User: How does a small helical protein grip a surface made mostly of oily, aromatic side chains, with few polar groups to fix its position? The target is a protein annotated as trypsin, from an unclassified Cellvibrio, and the binder has 63 residues.

Target: MGISTRCYWLAFAMLAGFIGWIIYQADTGEKIRLFLLVESFPLGDKLGHLWLYGALAFLLNLSLKLRKYHFHYLSIYRGSLFVLVFAIAEELSQQFFVTRTLDAGDLIADAIGIAIAEFLLRRKPAQE

Starting binder: LKELIKTAITEFKSLLEEEDDEASKLIRATLDKAETAVDKGDLEAAMINLFLAANIVIIKALQ

Computed backbone of the complex, before any changes:
Amino acid sequence: MGISTRCYWLAFAMLAGFIGWIIYQADTGEKIRLFLLVESFPLGDKLGHLWLYGALAFLLNLSLKLRKYHFHYLSIYRGSLFVLVFAIAEELSQQFFVTRTLDAGDLIADAIGIAIAEFLLRRKPAQE
Amino acid sequence: LKELIKTAITEFKSLLEEEDDEASKLIRATLDKAETAVDKGDLEAAMINLFLAANIVIIKALQ
């Protein structure tokens, strides 16, 4: 028995809520236990970006039933594009807060995570 | 936020009610831990368990 589209949407919503909560805690300067753990690793914040945005793109693409946009010889899952646009918008929004700085490494990690999700979804043989 | 989290947990459990594989059992157990964390006022633990549940859905989808 397979996973329903509604189940994918709810999983996506829970993950998006987690990410929104993480961003809120970071913006307000809260030192939650998860941040202390992430800060204990070299590149822990980059791994977090990769994992969160990759998982987000994976779930959104399944929620959208693996629909794509096509541009000449290129295609991209619609969910992947939406998550990438969100990641860019979130990073750019940091410029409006004087205490935050842009970090291209965060966007690179986000993009790598999204690319991994694209790769894994394109290897599924049963989808049309 | 506490009520929204509990509503999401309830909805997810209802969507998995007919599933009895190992991944679905783990998702339900993880959601139970999230609900317990909400009841204890540990929002961080609650959110982490929601994150884990979403990841188990990903694992189930990859199978």

Model: The binder lays its first and third helices against the target's helices, where it must match their shape and find partners for any polar groups it buries. All structures and binding outcomes here are computed estimates, not measurements. Each round edits the template, meaning the best binder so far.

User: Suppose the binder has aspartate in place of Glu11 and methionine in place of Phe51. What happens to binding?

Model: Probably little changes, so the template stays. Asp11 nearly loses touch with target Leu10. Met51 covers the same target pocket as phenylalanine, formed by Leu15, Phe18, Trp51 and Leu52, which suggests that a flexible nonpolar chain can substitute for the ring.

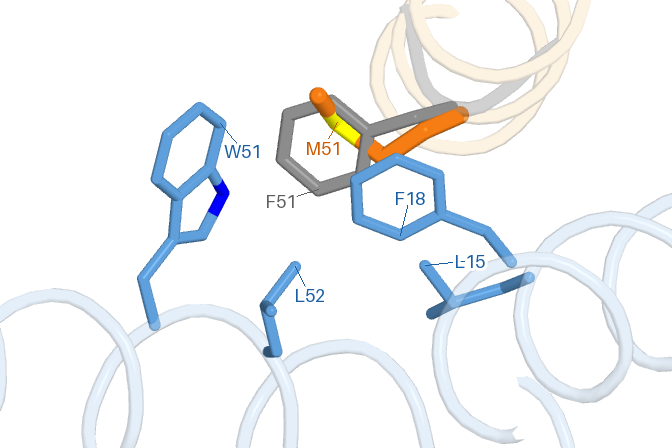
Methionine (orange) in place of binder Phe51 (gray), with target Leu15, Phe18, Trp51 and Leu52 in blue. The close-ups each come from a single predicted structure, whose polar contacts are dashed; some don't hold up in repeat predictions, and the text doesn't count them.

User: Do lysine in place of Glu18, arginine in place of Glu44, tyrosine in place of Phe51 and arginine in place of Ala61 weaken binding?

Model: Yes, in the prediction, so all are dropped. Glu44's salt bridge to target Arg33 and its backbone hydrogen bonds disappear, plausibly because two arginines repel. Tyr51 hydrogen-bonds to target Trp51 but leaves Leu52. Arg61 adds contacts near the target's tail, apparently without compensating, and position 18 makes no lasting contact.

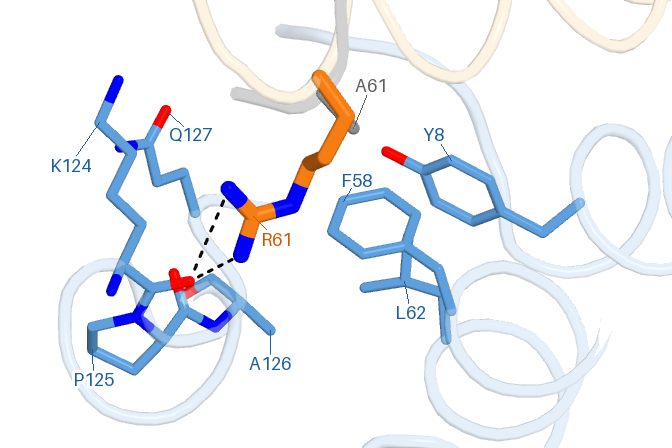
Arginine in place of binder Ala61, with target Tyr8, Phe58, Leu62 and Lys124 to Gln127.

User: Does a variant with valine in place of Ala53 and aspartate in place of Lys60 bind more tightly?

Model: No, it is expected to bind about as tightly, and the template stands. Val53 rests against target Met14, which alanine only grazes. Position 60 touches target Ile3 with either charge, so its sign seems unimportant.

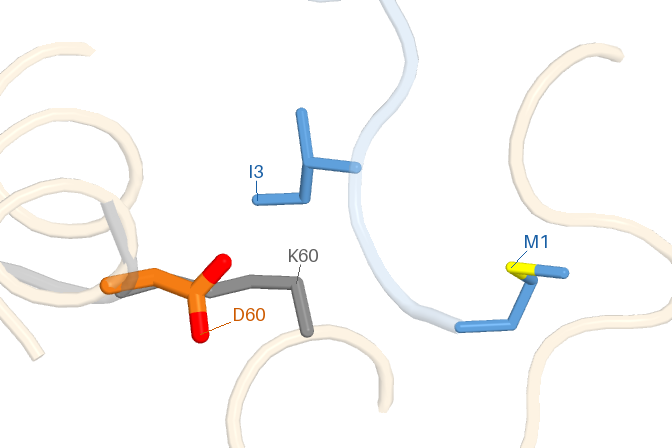
Aspartate in place of binder Lys60, with target Met1 and Ile3.

User: Do methionine in place of Phe12, phenylalanine in place of Leu50, valine in place of Ala53 and glutamine in place of Asn55 weaken or strengthen binding?

Model: They strengthen predicted binding, and all four enter the template. Met12 keeps the contacts with target Cys7, Leu10, Ala11 and Met14, while Gln55 preserves the hydrogen bond to target Trp51. Phe50 and Val53 bring more nonpolar surface against target Met14, which may help, though no single edit can claim the gain.

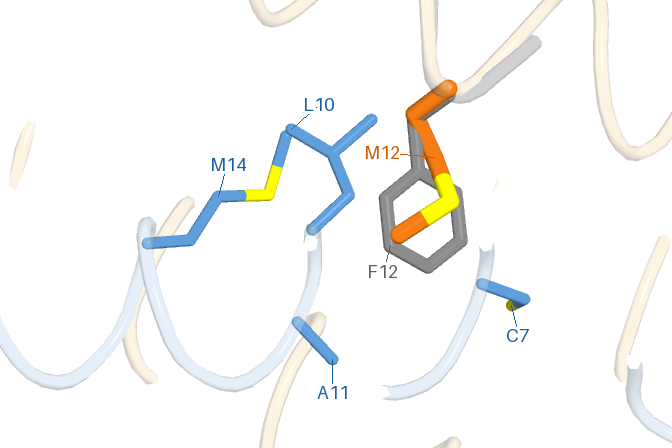
Methionine in place of binder Phe12, with target Cys7, Leu10, Ala11 and Met14.

User: Can you tell me whether proline in place of Ala8 and glycine in place of Leu52 make this a weaker binder?

Model: Not weaker, just about equivalent as modelled, and neither is kept. Position 8 only brushes target Leu10 and Met14 either way, and position 52 has no stable partner. Both new residues tend to destabilize helices, a cost this comparison may miss.

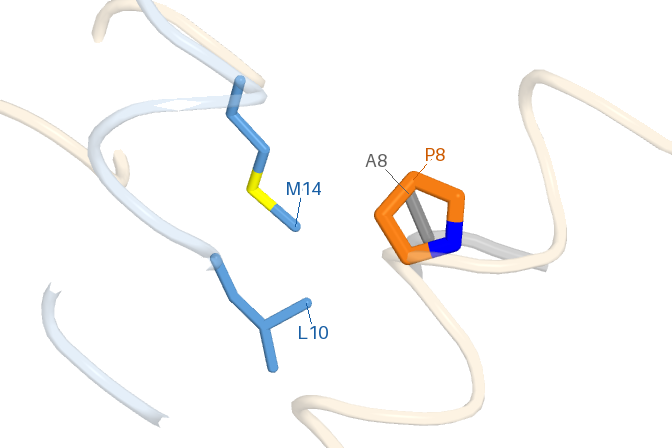
Proline in place of binder Ala8, with target Leu10 and Met14.

User: Suppose we put alanine in place of Glu11 and threonine in place of Val57. What then?

Model: Binding probably changes little, leaving the template as it is. Ala11 still touches target Leu10. Threonine, branched like valine, keeps target Tyr8 and Ala11 and also reaches Ile3 and Leu59, so shape may be what matters there.

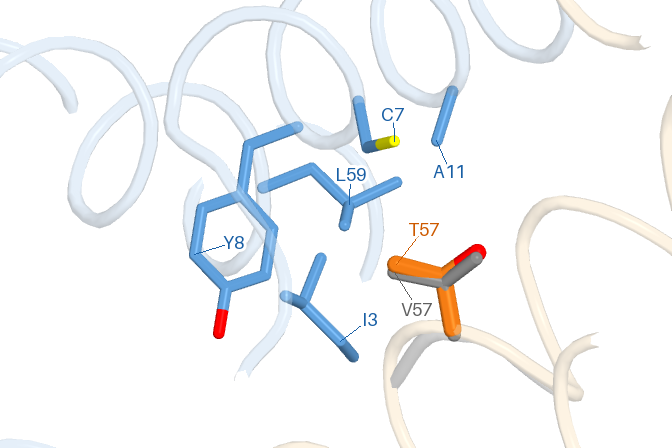
Threonine in place of binder Val57, with target Ile3, Cys7, Tyr8, Ala11 and Leu59.

User: Do arginine in place of Lys33 and leucine in place of Met47 weaken binding?

Model: No, they are predicted to strengthen it, and both join the template. Position 33 stays clear of the target, while Leu47 keeps target Trp21 but gives up Gly17 and Phe18. Leucine may sit more firmly against the ring, but the contacts do not explain the gain.

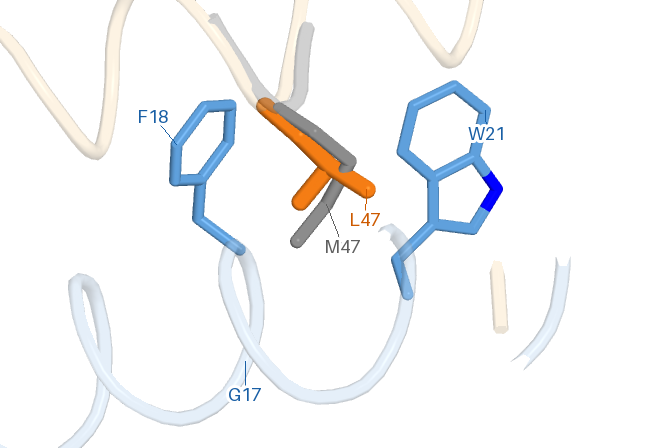
Leucine in place of binder Met47, with target Gly17, Phe18 and Trp21.

User: With tyrosine in place of Ile48, lysine in place of Phe50, isoleucine in place of Val57 and valine in place of Leu62, is binding tighter?

Model: No, it is computed to be far looser, and the set is discarded. Lys50 puts a charge beside oily target Met14, and the shorter Val62 keeps target Phe58 but loses Leu120. Either could be costly. Ile57 adds target Ile3, while position 48 still just skims target Phe18.

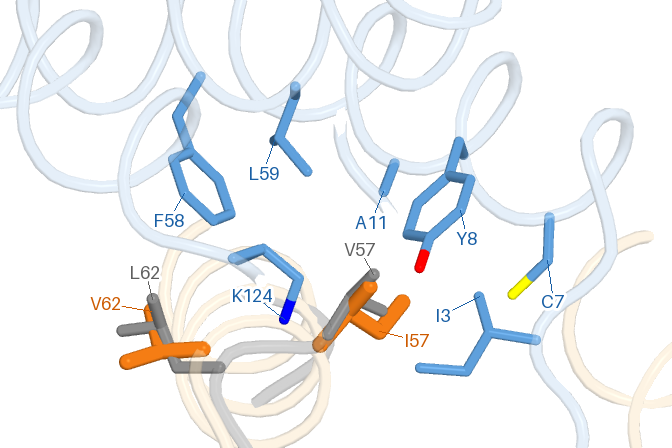
Isoleucine in place of binder Val57 and valine in place of Leu62, with target residues including Tyr8, Ala11 and Phe58.

User: Do phenylalanine in place of Leu1, aspartate in place of Glu19, glutamine in place of Ala23 and arginine in place of Gln55 weaken or strengthen binding?

Model: They weaken predicted binding greatly and are left out. No reliable bound arrangement emerges, so the new contacts are unknown. In the template, only Gln55 among these has a firm partner, target Trp51, which makes a bulky charge there the natural suspect.

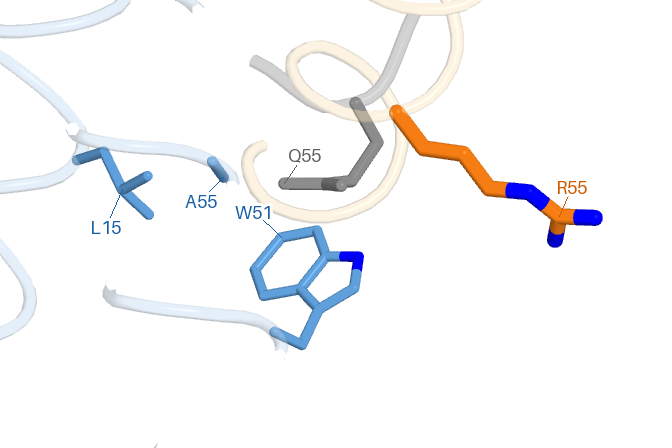
Arginine in place of binder Gln55, with target Leu15, Trp51 and Ala55.

User: I wonder whether tyrosine in place of Phe50 and tyrosine in place of Leu62 make a weaker binder.

Model: Yes, a weaker one by prediction, so the template holds. Tyr50 still meets target Met14, but brings a hydroxyl with no evident partner. Tyr62 keeps target Phe58 and Leu120 and adds Lys124, while binder Ala61 slips off target Phe58, perhaps displaced by the larger ring.

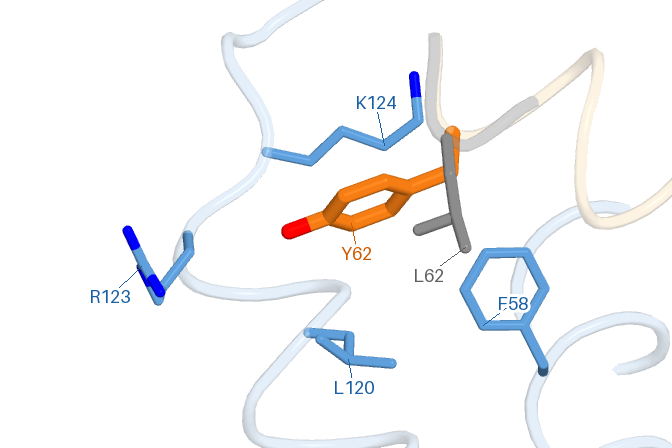
Tyrosine in place of binder Leu62, with target Phe58, Leu120, Arg123 and Lys124.

User: Suppose aspartate goes in place of Val53 and threonine in place of Ala61. How does binding respond?

Model: It would probably weaken, and neither edit is retained. Thr61 adds hydrogen bonds to target Tyr8 and Lys124. Asp53, however, presses a carboxylate against target Met14, and stripping water from that charge may cost more than those bonds return.

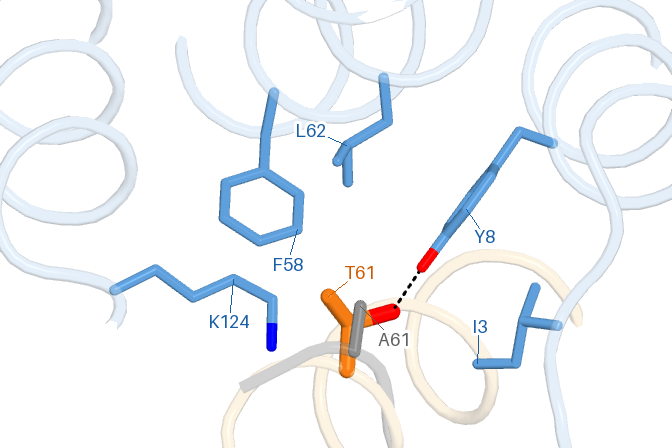
Threonine in place of binder Ala61, with target Ile3, Tyr8, Phe58, Leu62 and Lys124.

User: Do alanine in place of Phe50 and valine in place of Gln55 weaken binding?

Model: Yes, sharply in the model, so both are set aside. Alanine still touches target Met14 but offers much less surface than a ring. Valine contacts target Trp51 without being able to hydrogen-bond to it. Both losses plausibly contribute.

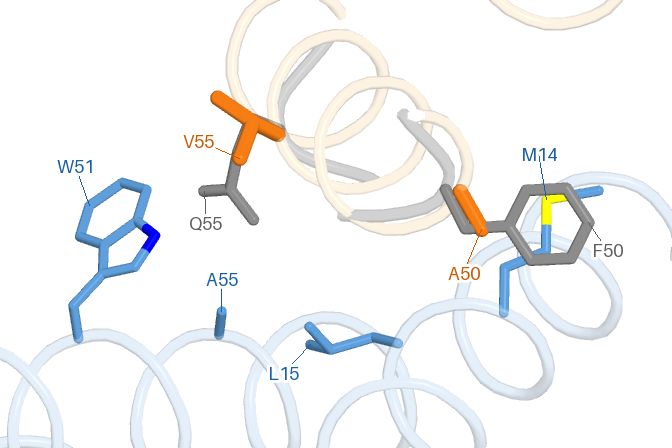
Valine in place of binder Gln55 and alanine in place of Phe50, with target Met14, Leu15, Trp51 and Ala55.

User: Does a variant with phenylalanine in place of Asp21, serine in place of Glu44, isoleucine in place of Phe51 and methionine in place of Gln55 bind more tightly?

Model: No, much less tightly by prediction, and the template is unchanged. Phe21 gains target Ile3, but Ser44 loses target Trp21 and the salt bridge to Arg33. Ile51 keeps only Trp51 of its target pocket, and Met55 gives up the hydrogen bond to that ring. The blame cannot be divided among them.

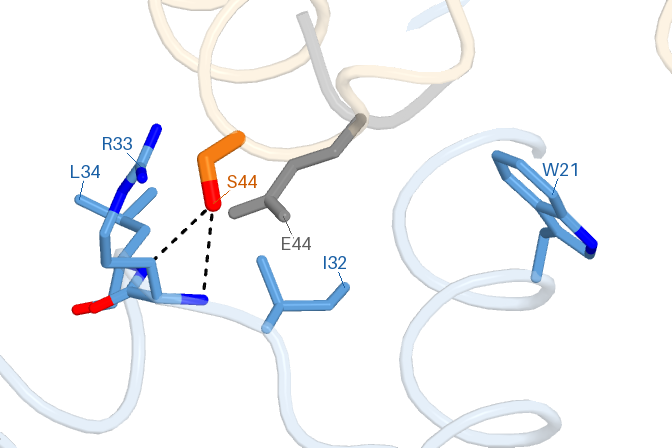
Serine in place of binder Glu44, with target Trp21, Ile32, Arg33 and Leu34.

User: Do isoleucine in place of Leu1 and tyrosine in place of Phe50 weaken or strengthen binding?

Model: They weaken it greatly in the calculation and are not adopted. Position 1 has no persistent contact before or after, so suspicion falls on Tyr50, which again brings a hydroxyl near target Met14. The unchanged contacts do not account for so large a drop.

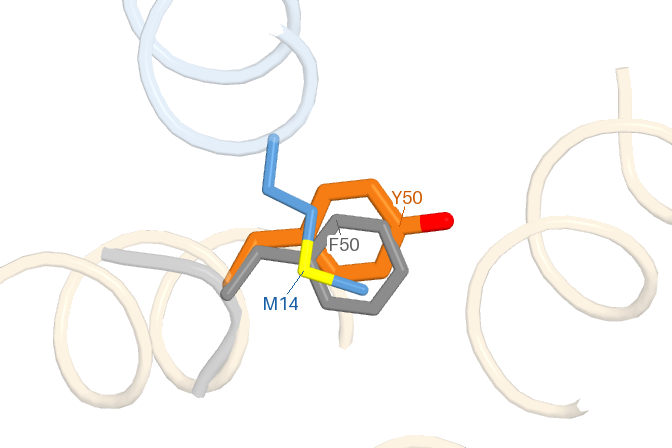
Tyrosine in place of binder Phe50, with target Met14.

User: Tell me whether aspartate in place of Glu44, leucine in place of Ala45, tyrosine in place of Phe51 and glycine in place of Gln63 make a weaker binder.

Model: Yes, a far weaker one as modelled, so none carries forward. The shorter Asp44 hydrogen-bonds to target Trp21 but loses Arg33. Tyr51 keeps its neighbors and hydrogen-bonds to target Trp51, though its hydroxyl may suit that oily pocket poorly. Positions 45 and 63 lose only faint contacts.

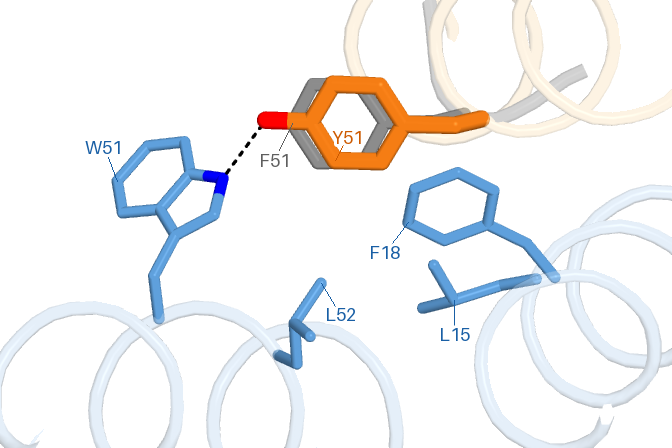
Tyrosine in place of binder Phe51, with target Leu15, Phe18, Trp51 and Leu52.

User: Suppose we introduce threonine in place of Leu15 and isoleucine in place of Lys60. What happens?

Model: Binding would likely weaken, so the template remains. Thr15 keeps target Arg6 and Cys7 but no longer reaches Leu10, while Ile60 adds target Met1 to Ile3. The smaller, more polar threonine is a plausible cause, and it also favors a helix less than leucine does.

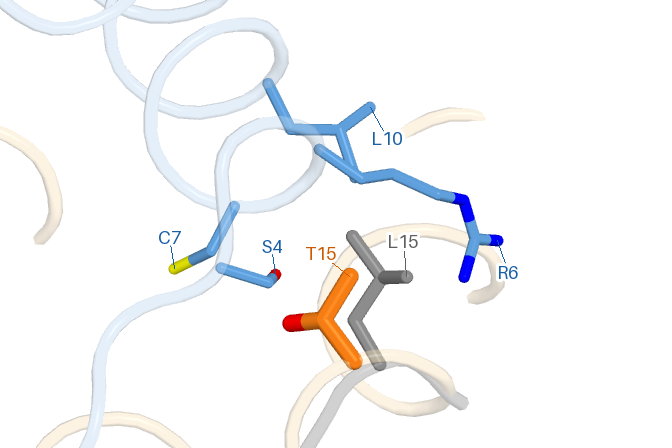
Threonine in place of binder Leu15, with target Ser4, Arg6, Cys7 and Leu10.

User: Do serine in place of Leu1 and isoleucine in place of Leu43 weaken binding?

Model: No, predicted binding strengthens, and this becomes the template. Neither position holds onto the target before or after, so the effect is presumably indirect. Binder Glu11, Leu16 and Leu31 gain target Arg6, Cys7 and Met14 respectively, while binder Asp42 loses its salt bridge to target Arg33. Similar shifts appear in poorer variants, so they do not explain the improvement.

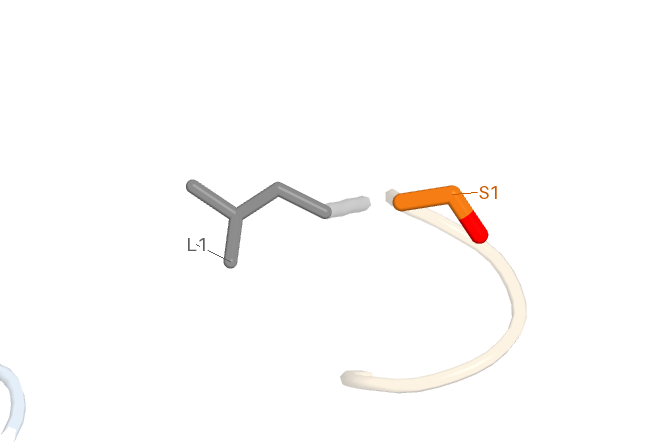
Serine in place of binder Leu1, with the old binder laid onto the new pose and no target residue close enough to draw.

User: Does a variant with asparagine in place of Leu31 and histidine in place of Phe51 bind more tightly?

Model: No, it is expected to bind far less tightly, and both edits are dropped. Asn31 almost lets go of target Met14. His51 hydrogen-bonds to target Trp51 and touches Leu15 and Phe18, but loses Leu52. Both edits put polar groups on oily patches, which probably outweighs the new bond.

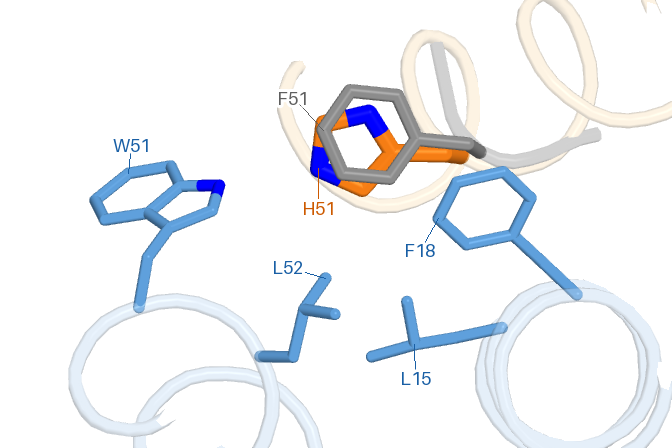
Histidine in place of binder Phe51, with target Leu15, Phe18, Trp51 and Leu52.

User: Which design comes out best, and what does this target want from a binder?

Model: The best is the template carrying Ser1, Met12, Arg33, Ile43, Leu47, Phe50, Val53 and Gln55. It is predicted to bind far better than the start, with a confidently modelled interface.

Final binder: SKELIKTAITEMKSLLEEEDDEASKLIRATLDRAETAVDKGDIEAALINFFLVAQIVIIKALQ

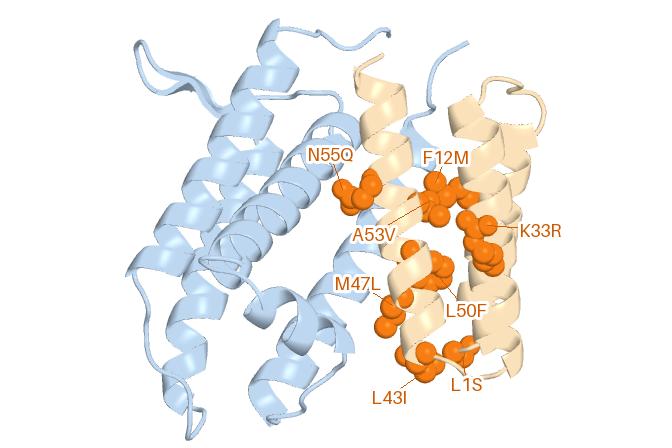
The final complex, with the target pale blue, the binder pale orange and side chains that differ from the start as orange spheres.

The predictions favor a broad nonpolar face, although edits come in groups and individual preferences are inferred. Binder Met12, Leu31, Phe50 and Val53 surround target Met14. Binder Phe51 fills the pocket of target Phe18, Trp51 and Leu52, where methionine also seems tolerated. Leucines suit binder positions 15 and 47, against target Cys7 and Trp21, and binder Val57, Ile58, Ala61 and Leu62 cover the patch around target Tyr8 and Phe58.

Among polar residues, the predictions favor an amide at binder position 55, hydrogen-bonded to target Trp51, and glutamate at 44 beside target Trp21, although its salt bridge to Arg33 is absent from the final model. They disfavor charges or hydroxyls against target Met14, a small side chain at binder position 50, and polar rings at 51, even when these add a hydrogen bond.